# Side-chain chemistry of a minibinder against an archaeal glutaredoxin family protein

A tryptophan, set between two cysteines in a Cys-Gly-Trp-Cys motif, marks the binding site on the target, a glutaredoxin family protein from a Candidatus Bathyarchaeota archaeon. The binder is a 91-residue miniprotein. All structures and binding effects described here are inferred by computation, and none is observed experimentally.

Target sequence: METVIVDGTNTKNKVFLYTLSTCGWCKKLRELLSENSVRYEYMELDKATREDQLEAVEELKARKLPVAFPITVINDETVIQGFKKDELVGALGL

Starting binder: MITVDVANVEDDEDYTDVQFIVWRDGEPVALALYIRFPKDVSAEKISERKIRDYINYFRKNYGVDFSEEEMRSILAQIFSSTKEVRRINSQ

The predicted pose of the binder on its target:
Amino acid sequence: METVIVDGTNTKNKVFLYTLSTCGWCKKLRELLSENSVRYEYMELDKATREDQLEAVEELKARKLPVAFPITVINDETVIQGFKKDELVGALGL
Amino acid sequence: MITVDVANVEDDEDYTDVQFIVWRDGEPVALALYIRFPKDVSAEKISERKIRDYINYFRKNYGVDFSEEEMRSILAQIFSSTKEVRRINSQ
Repeated sequence: METVIVDGTNTKNKVFLYTLSTCGWCKKLRELLSENSVRYEYMELDKATREDQLEAVEELKARKLPVAFPITVINDETVIQGFKKDELVGALGL
Repeated sequence: MITVDVANVEDDEDYTDVQFIVWRDGEPVALALYIRFPKDVSAEKISERKIRDYINYFRKNYGVDFSEEEMRSILAQIFSSTKEVRRINSQ
């Protein structure tokens, strides 16, 4: 799966984002993470190969999540759907 | 037969922008479609001409052919799902 790593000094958590490249909420999420120096990895589903898109959608459906973005996965455990700033700050200890 | 996942909804004062995925018989027809509406449009008020305009738009811009019945189903599913998707991003 093709992804992008954005480096940062805060590596307390493993952070992965499912995003769309044209999604304003996804941009706000990435801004929040960068403002707090959080290292994270993300994919842009609309730019991914068809195979990677299908894999991501199947994973979301297996987790019983709506296919709606952004989605933040923290430490492969905690999932936050949407740009929910207070919830993200709390979960990441920011 | 036709199902839709609404992936993102963004609003401004005049328009709603929706990104969505269309499935036909469990197979993906398209995975990153975009449509924009004026704020006061409802599925019930979309004319036959506008339906054909949307069909032509998707053919021209995405290379995807929808029948009129399919296009009506897609729009209905988009309108029914946008409220829920808006809620996931509200603060």

Each step mutates the parent sequence, the best binder so far, and is judged against it.

Step 1. The mutation P28D replaces a proline in the binder's third strand that lies against target Arg50 and Leu54 and hydrogen-bonds to Arg50 through its backbone. Predicted binding is greatly reduced, and no reliable complex emerges. Despite the nearby arginine, a short, charged side chain probably suits this nonpolar contact poorly.

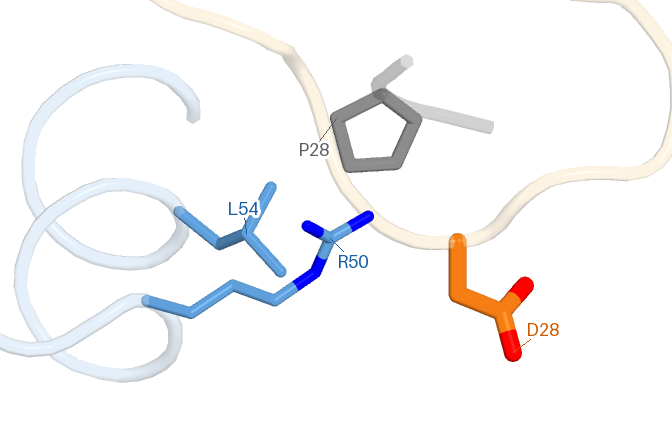
P28D overlaid on the parent's pose near target Arg50 and Leu54, with the old side chain gray, the new one orange and target residues blue. Here and below, any dashes link polar atoms that lie close in one sampled model; the discussion ignores those that don't recur across predictions.

Step 2. A7S, L31E and N89P are introduced together. Binder Ala7 pairs backbones with target Phe69, Leu31 rests on target Gln53, and Asn89 touches target Trp25 and hydrogen-bonds to the Phe83 backbone. The variant is a much poorer predicted binder. Its placement is too uncertain to read contacts from, and no mutation can be singled out.

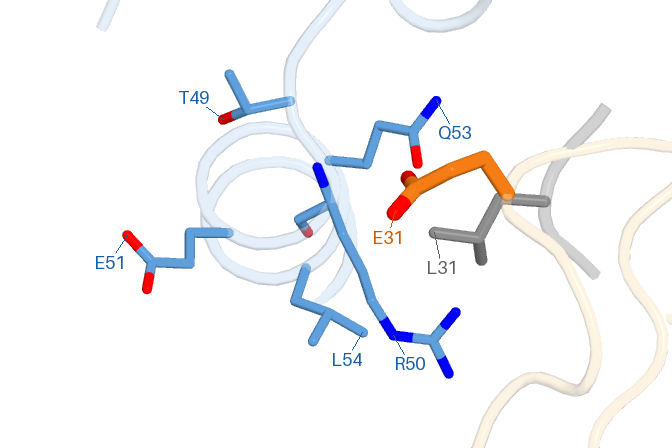
L31E overlaid on the parent's pose, with target Arg50, Gln53 and Leu54.

Step 3. Q19I alters a second-strand glutamine that touches target Leu20 and hydrogen-bonds to Thr22. Predicted binding is essentially unchanged, so the parent sequence stays. Isoleucine lies against both residues, and its nonpolar surface may offset the lost hydrogen bond.

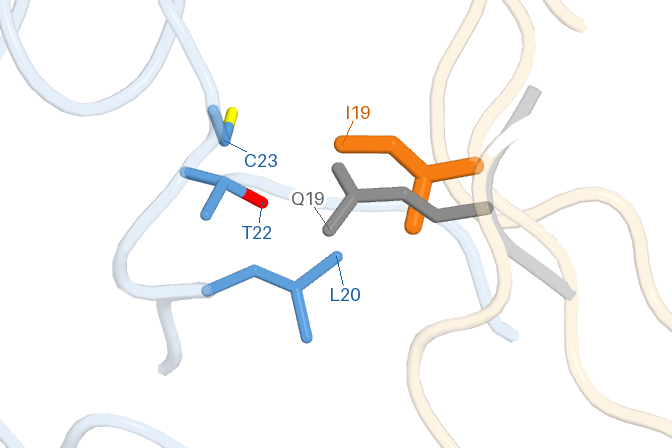
Q19I beside target Leu20, Thr22 and Cys23.

Step 4. L31F enlarges a third-strand leucine whose only steady partner is target Gln53. The result is a better predicted binder and becomes the parent sequence. The ring reaches target Leu45, Asp46, Gln53 and Val57, probably filling space that leucine leaves open. The gain comes even though binder Asp5 loses its salt bridge to target Lys61.

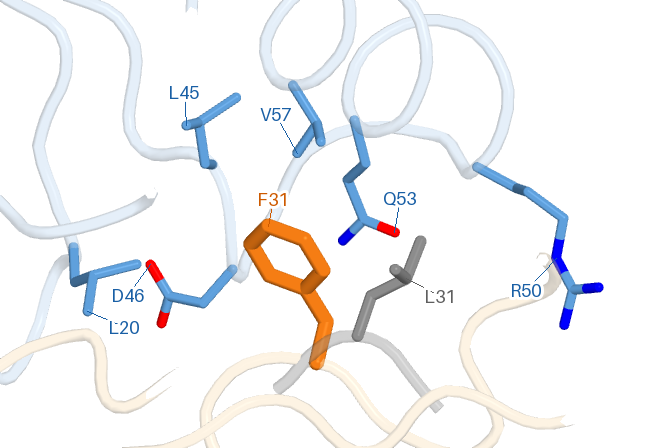
L31F among target Leu45, Asp46, Gln53 and Val57.

Step 5. S90P changes a serine in the binder's terminal loop that has no lasting contact with the target. Predicted binding is improved, and the mutation is carried forward. Proline settles against target Trp25 and Phe83, while binder Asn89 gains a hydrogen bond to the backbone of target Phe69. The rigid ring may hold the loop in a useful shape.

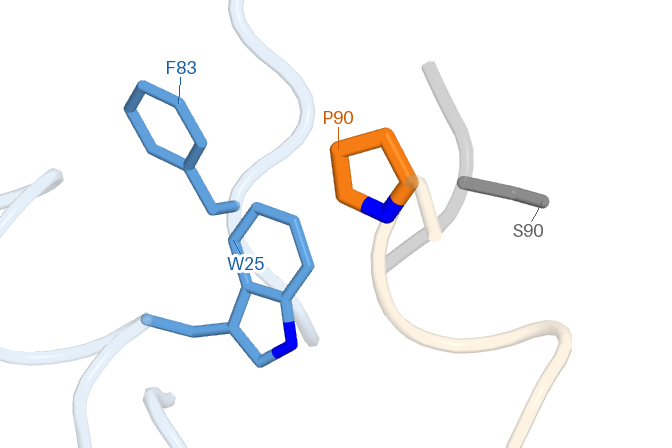
S90P with target Trp25 and Phe83.

Step 6. A32N puts an amide in place of a third-strand methyl group touching target Leu20 and Asp46. This is a poorer predicted binder. Asparagine hydrogen-bonds to target Thr22 and Asp46 but leaves Leu20, and binder Val9 loses a backbone hydrogen bond to target Trp25. The larger group may crowd the interface, at a cost its new bonds do not repay.

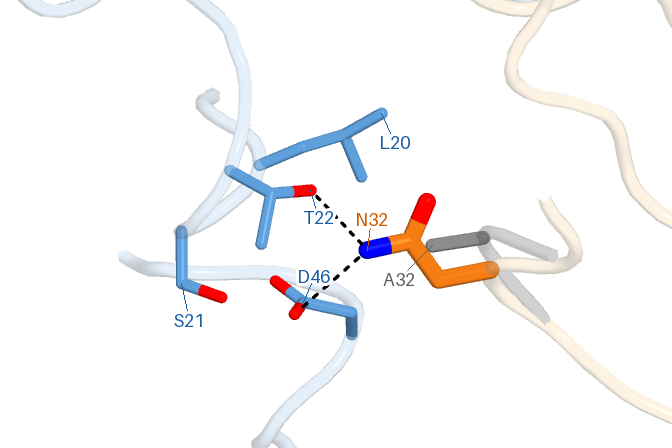
A32N near target Leu20, Thr22 and Asp46.

Step 7. This step combines D5H, N8W and P28W. Binder Asp5 touches target Val67, Asn8 only grazes the region around target Cys23, and Pro28 lies on target Arg50 and Leu54. Predicted binding is sharply reduced. His5 keeps its partner, Trp8 meets target Cys23, and Trp28 adds target Gln53, but binder Glu10 loses its hydrogen bond to the backbone of target Gly24. The added bulk may disturb the fit, though the responsible mutation is unknown.

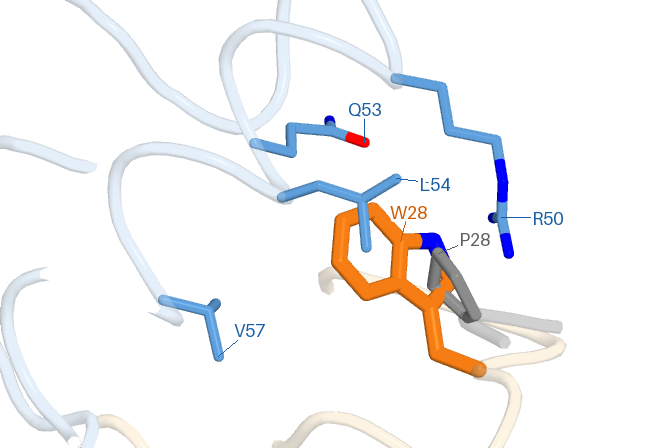
P28W with target Arg50, Gln53 and Leu54.

Step 8. N89I replaces the loop asparagine that touches target Trp25 and hydrogen-bonds to the backbones of Phe69 and Phe83. The variant is a far poorer predicted binder. Isoleucine contacts target Ala68 and Gly82 instead, both hydrogen bonds vanish, and binder Pro90 leaves its aromatic partners. The amide appears to anchor the loop as a hydrocarbon cannot.

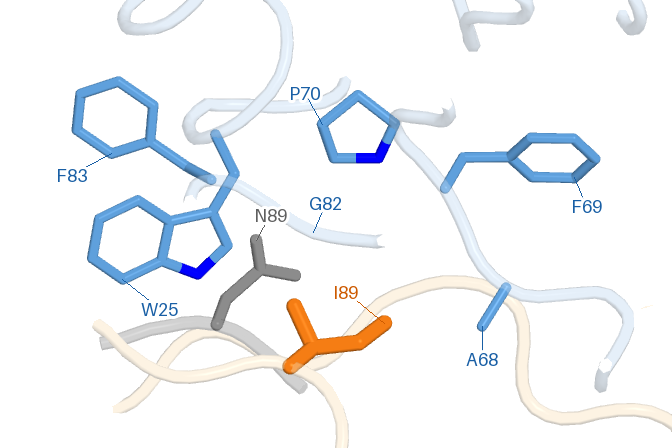
N89I among target Trp25, Ala68, Phe69, Gly82 and Phe83.

Step 9. Q19V shortens the glutamine, which now lies against target Leu20 and Thr22 and hydrogen-bonds to the Thr22 backbone. Predicted binding is reduced. Valine retains only the packing against Thr22. Since isoleucine reaches Leu20 and is tolerated in an earlier parent sequence, reach may matter more here than polarity.

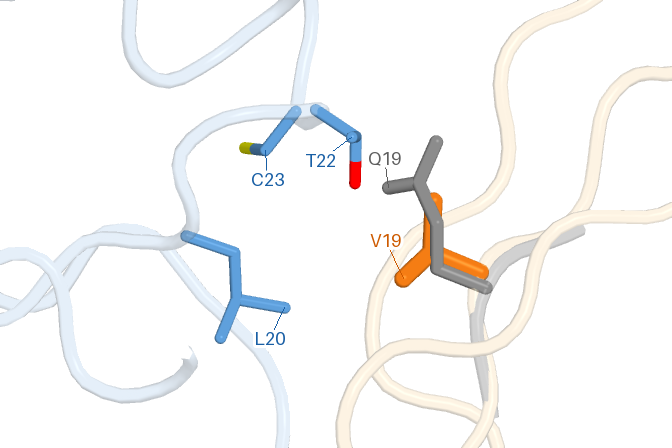
Q19V beside target Leu20, Thr22 and Cys23.

Step 10. P28R, F31P and Q91V are applied at once. Binder Pro28 contacts target Arg50 and Leu54, Phe31 contacts target Leu45, Gln53 and Val57, and Gln91 merely brushes target Trp25. Predicted binding is greatly reduced, with no dependable binding geometry. A positive charge beside target Arg50 and a strand-breaking proline in place of the aromatic ring are both plausible causes, but neither is tested alone.

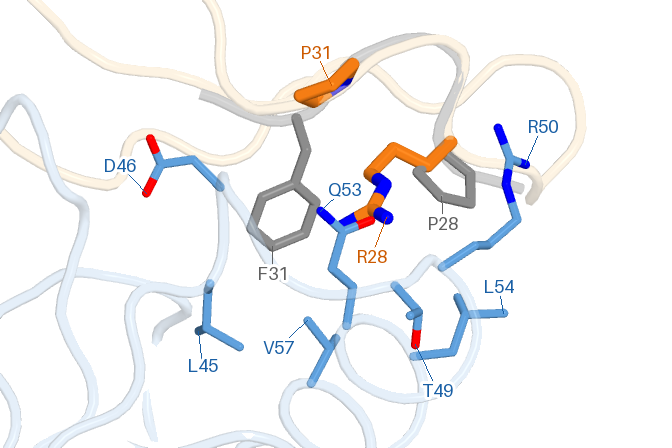
P28R and F31P overlaid on the parent's pose, with target Leu45, Arg50, Gln53, Leu54 and Val57.

Step 11. P28L substitutes leucine for the proline resting on target Arg50 and Leu54. A better predicted binder results, and it takes over as the parent sequence. Leucine keeps the same partners and backbone hydrogen bond, while binder Phe31 trades target Val57 for Phe69. The contacts do not clearly explain the gain, although leucine generally suits a strand better than proline does.

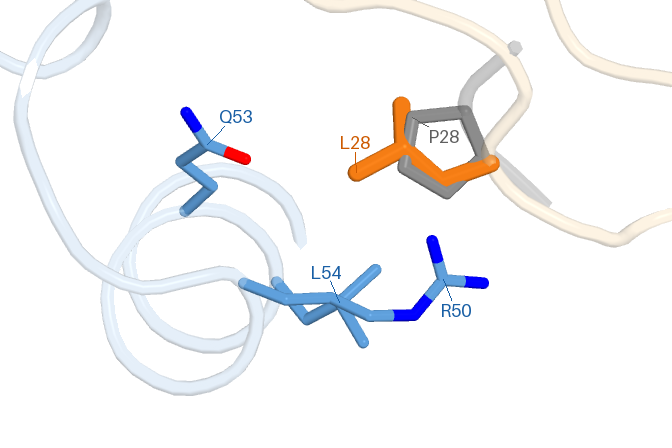
P28L with target Arg50, Gln53 and Leu54.

Step 12. N89M places a flexible, nonpolar chain where asparagine touches target Trp25 and bonds to the Phe69 and Phe83 backbones. Predicted binding is reduced. Methionine spreads over target Ala68, Phe69, Pro70 and Gly82 but makes neither hydrogen bond. As with isoleucine, packing seems an inadequate substitute for the amide.

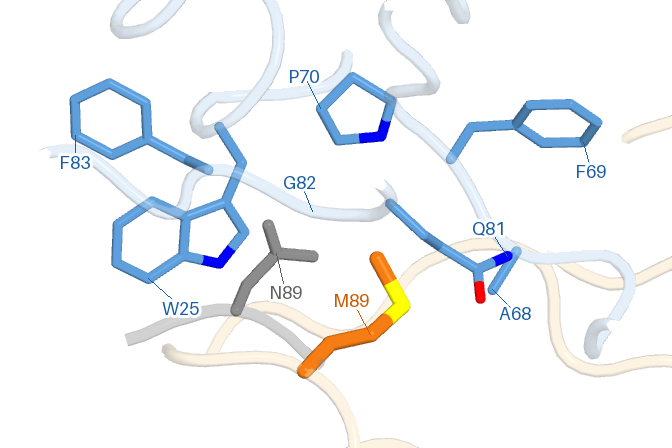
N89M among target Ala68, Phe69, Pro70, Gly82 and Phe83.

Step 13. The mutations are E10M, I21V and A32G. Binder Glu10, in the first strand, touches target Trp25 and hydrogen-bonds to the Gly24 backbone; Ile21 scarcely reaches target Val67; and Ala32 rests on target Leu20. Predicted binding is improved, and all three enter the parent sequence. Met10 lies across target Gly24, Trp25 and Lys28, whereas Val21 and Gly32 make only marginal contact. Binder Gln19 draws close to target Thr22 and Cys23, and Pro90 leaves target Trp25 and Phe83. Methionine's packing and the room freed by glycine could both help, but their effects cannot be separated.

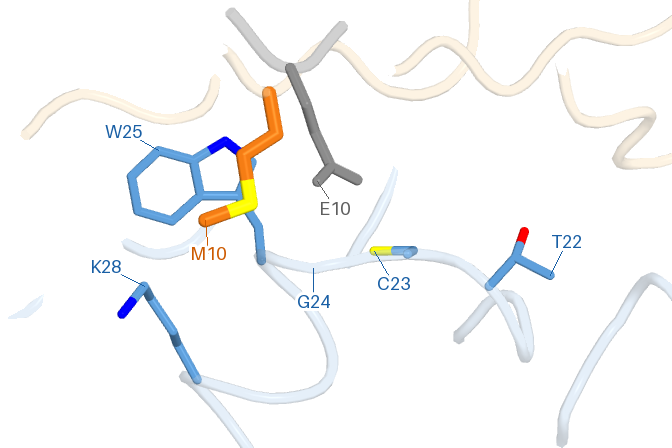
E10M beside target Gly24, Trp25 and Lys28.

Step 14. M10L, Q19V and N89I alter three binder residues around the target's cysteine motif. Met10 covers target Gly24, Trp25 and Lys28, Gln19 contacts target Leu20, Thr22 and Cys23, and Asn89 bonds to the backbones of target Phe69 and Phe83. This is a much poorer predicted binder. Leu10 keeps only target Trp25, Val19 only target Leu20, and Ile89 touches target Trp25 and Phe69 without hydrogen bonds. Q19V and N89I are each unfavorable alone in an earlier parent sequence, so the effect of M10L remains unknown.

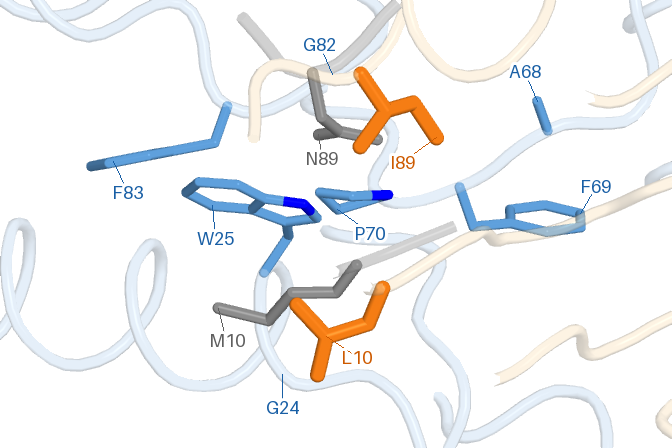
N89I and M10L with target Gly24, Trp25, Phe69 and Phe83.

Step 15. E27D shortens a third-strand glutamate that is only fleetingly in contact with target Arg50. Predicted binding is about the same, and the parent sequence stands. Aspartate is equally peripheral, which probably explains why length matters little.

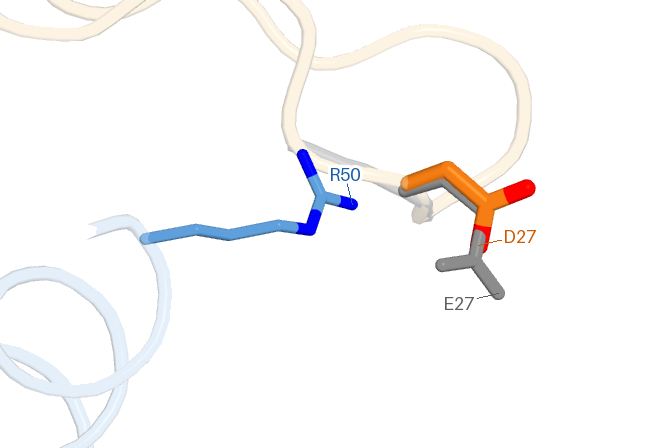
E27D near target Arg50.

Step 16. F31T exchanges the ring nestled among target Leu20, Leu45, Gln53, Val57 and Phe69 for a small polar group. Predicted binding is strongly reduced. Threonine touches only Gln53, to which it hydrogen-bonds. Neither this bond nor the restored salt bridge from binder Asp5 to target Lys61 appears to compensate for the vacated hydrophobic pocket.

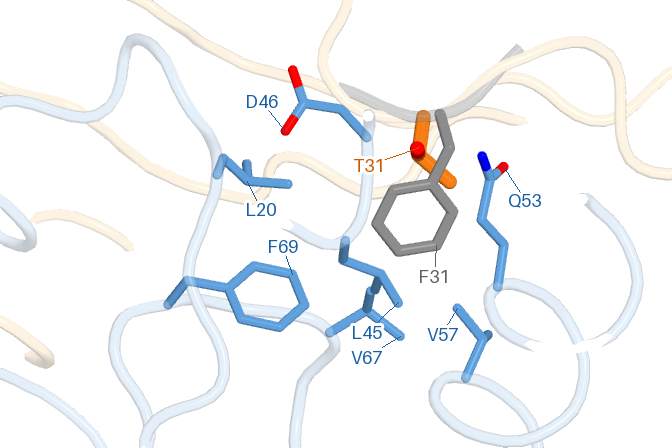
F31T among target Leu20, Leu45, Gln53, Val57 and Phe69.

Step 17. I88Q changes an isoleucine in the binder's second helix that lies against target Pro66, Ala68 and Gln81. The variant is a far poorer predicted binder. Glutamine finds no stable partner, and binder Asn89 loses its hydrogen bond to target Phe69. The isoleucine's hydrophobic contact probably helps position the neighboring loop.

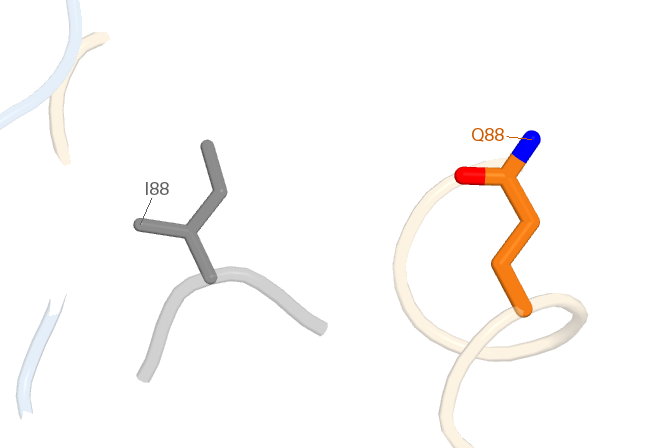
I88Q with the old binder overlaid on the new pose, where no target residue is near enough to be drawn.

The best design overall comes from step 13 and carries E10M, I21V, P28L, L31F, A32G and S90P. It is a far better predicted binder than the starting sequence, and its interface is modelled with confidence.

Final binder: MITVDVANVMDDEDYTDVQFVVWRDGELVAFGLYIRFPKDVSAEKISERKIRDYINYFRKNYGVDFSEEEMRSILAQIFSSTKEVRRINPQ

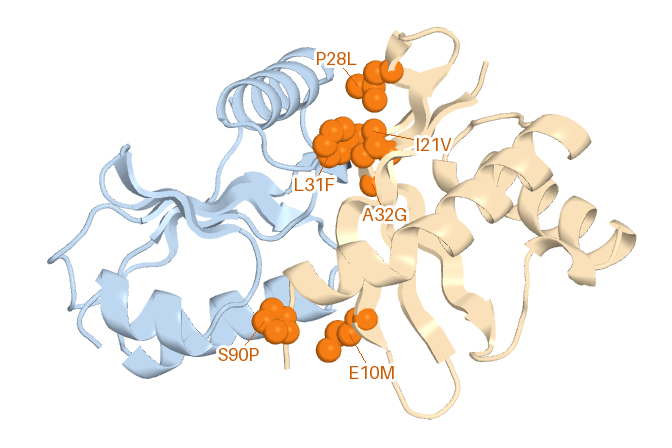
The final complex, with the target pale blue, the binder pale orange and the side chains that differ from the start as orange spheres.

Against this target, the predictions favor hydrophobic packing supported by well-placed hydrogen bonds to the target's backbone. Binder position 31 prefers an aromatic ring among target Leu20, Leu45, Gln53, Val57 and Phe69. Position 28 prefers leucine against target Arg50 and Leu54, and position 88 isoleucine against target Pro66, Ala68 and Gln81. Position 89 favors asparagine, bonded to the backbones of target Phe69 and Phe83, followed by proline at 90. Position 19 needs enough reach for target Leu20 and Thr22, as glutamine provides.

Methionine at binder position 10 and glycine at 32 are supported only as part of a combination. Binder Ala7, paired with target Phe69, and binder Trp23, against target Leu54 and Val57, persist in the interface, though neither is tested alone. The computed outcomes argue against aspartate at binder position 28, valine at 19, asparagine at 32, polar replacements at 31 or 88, and nonpolar ones at 89.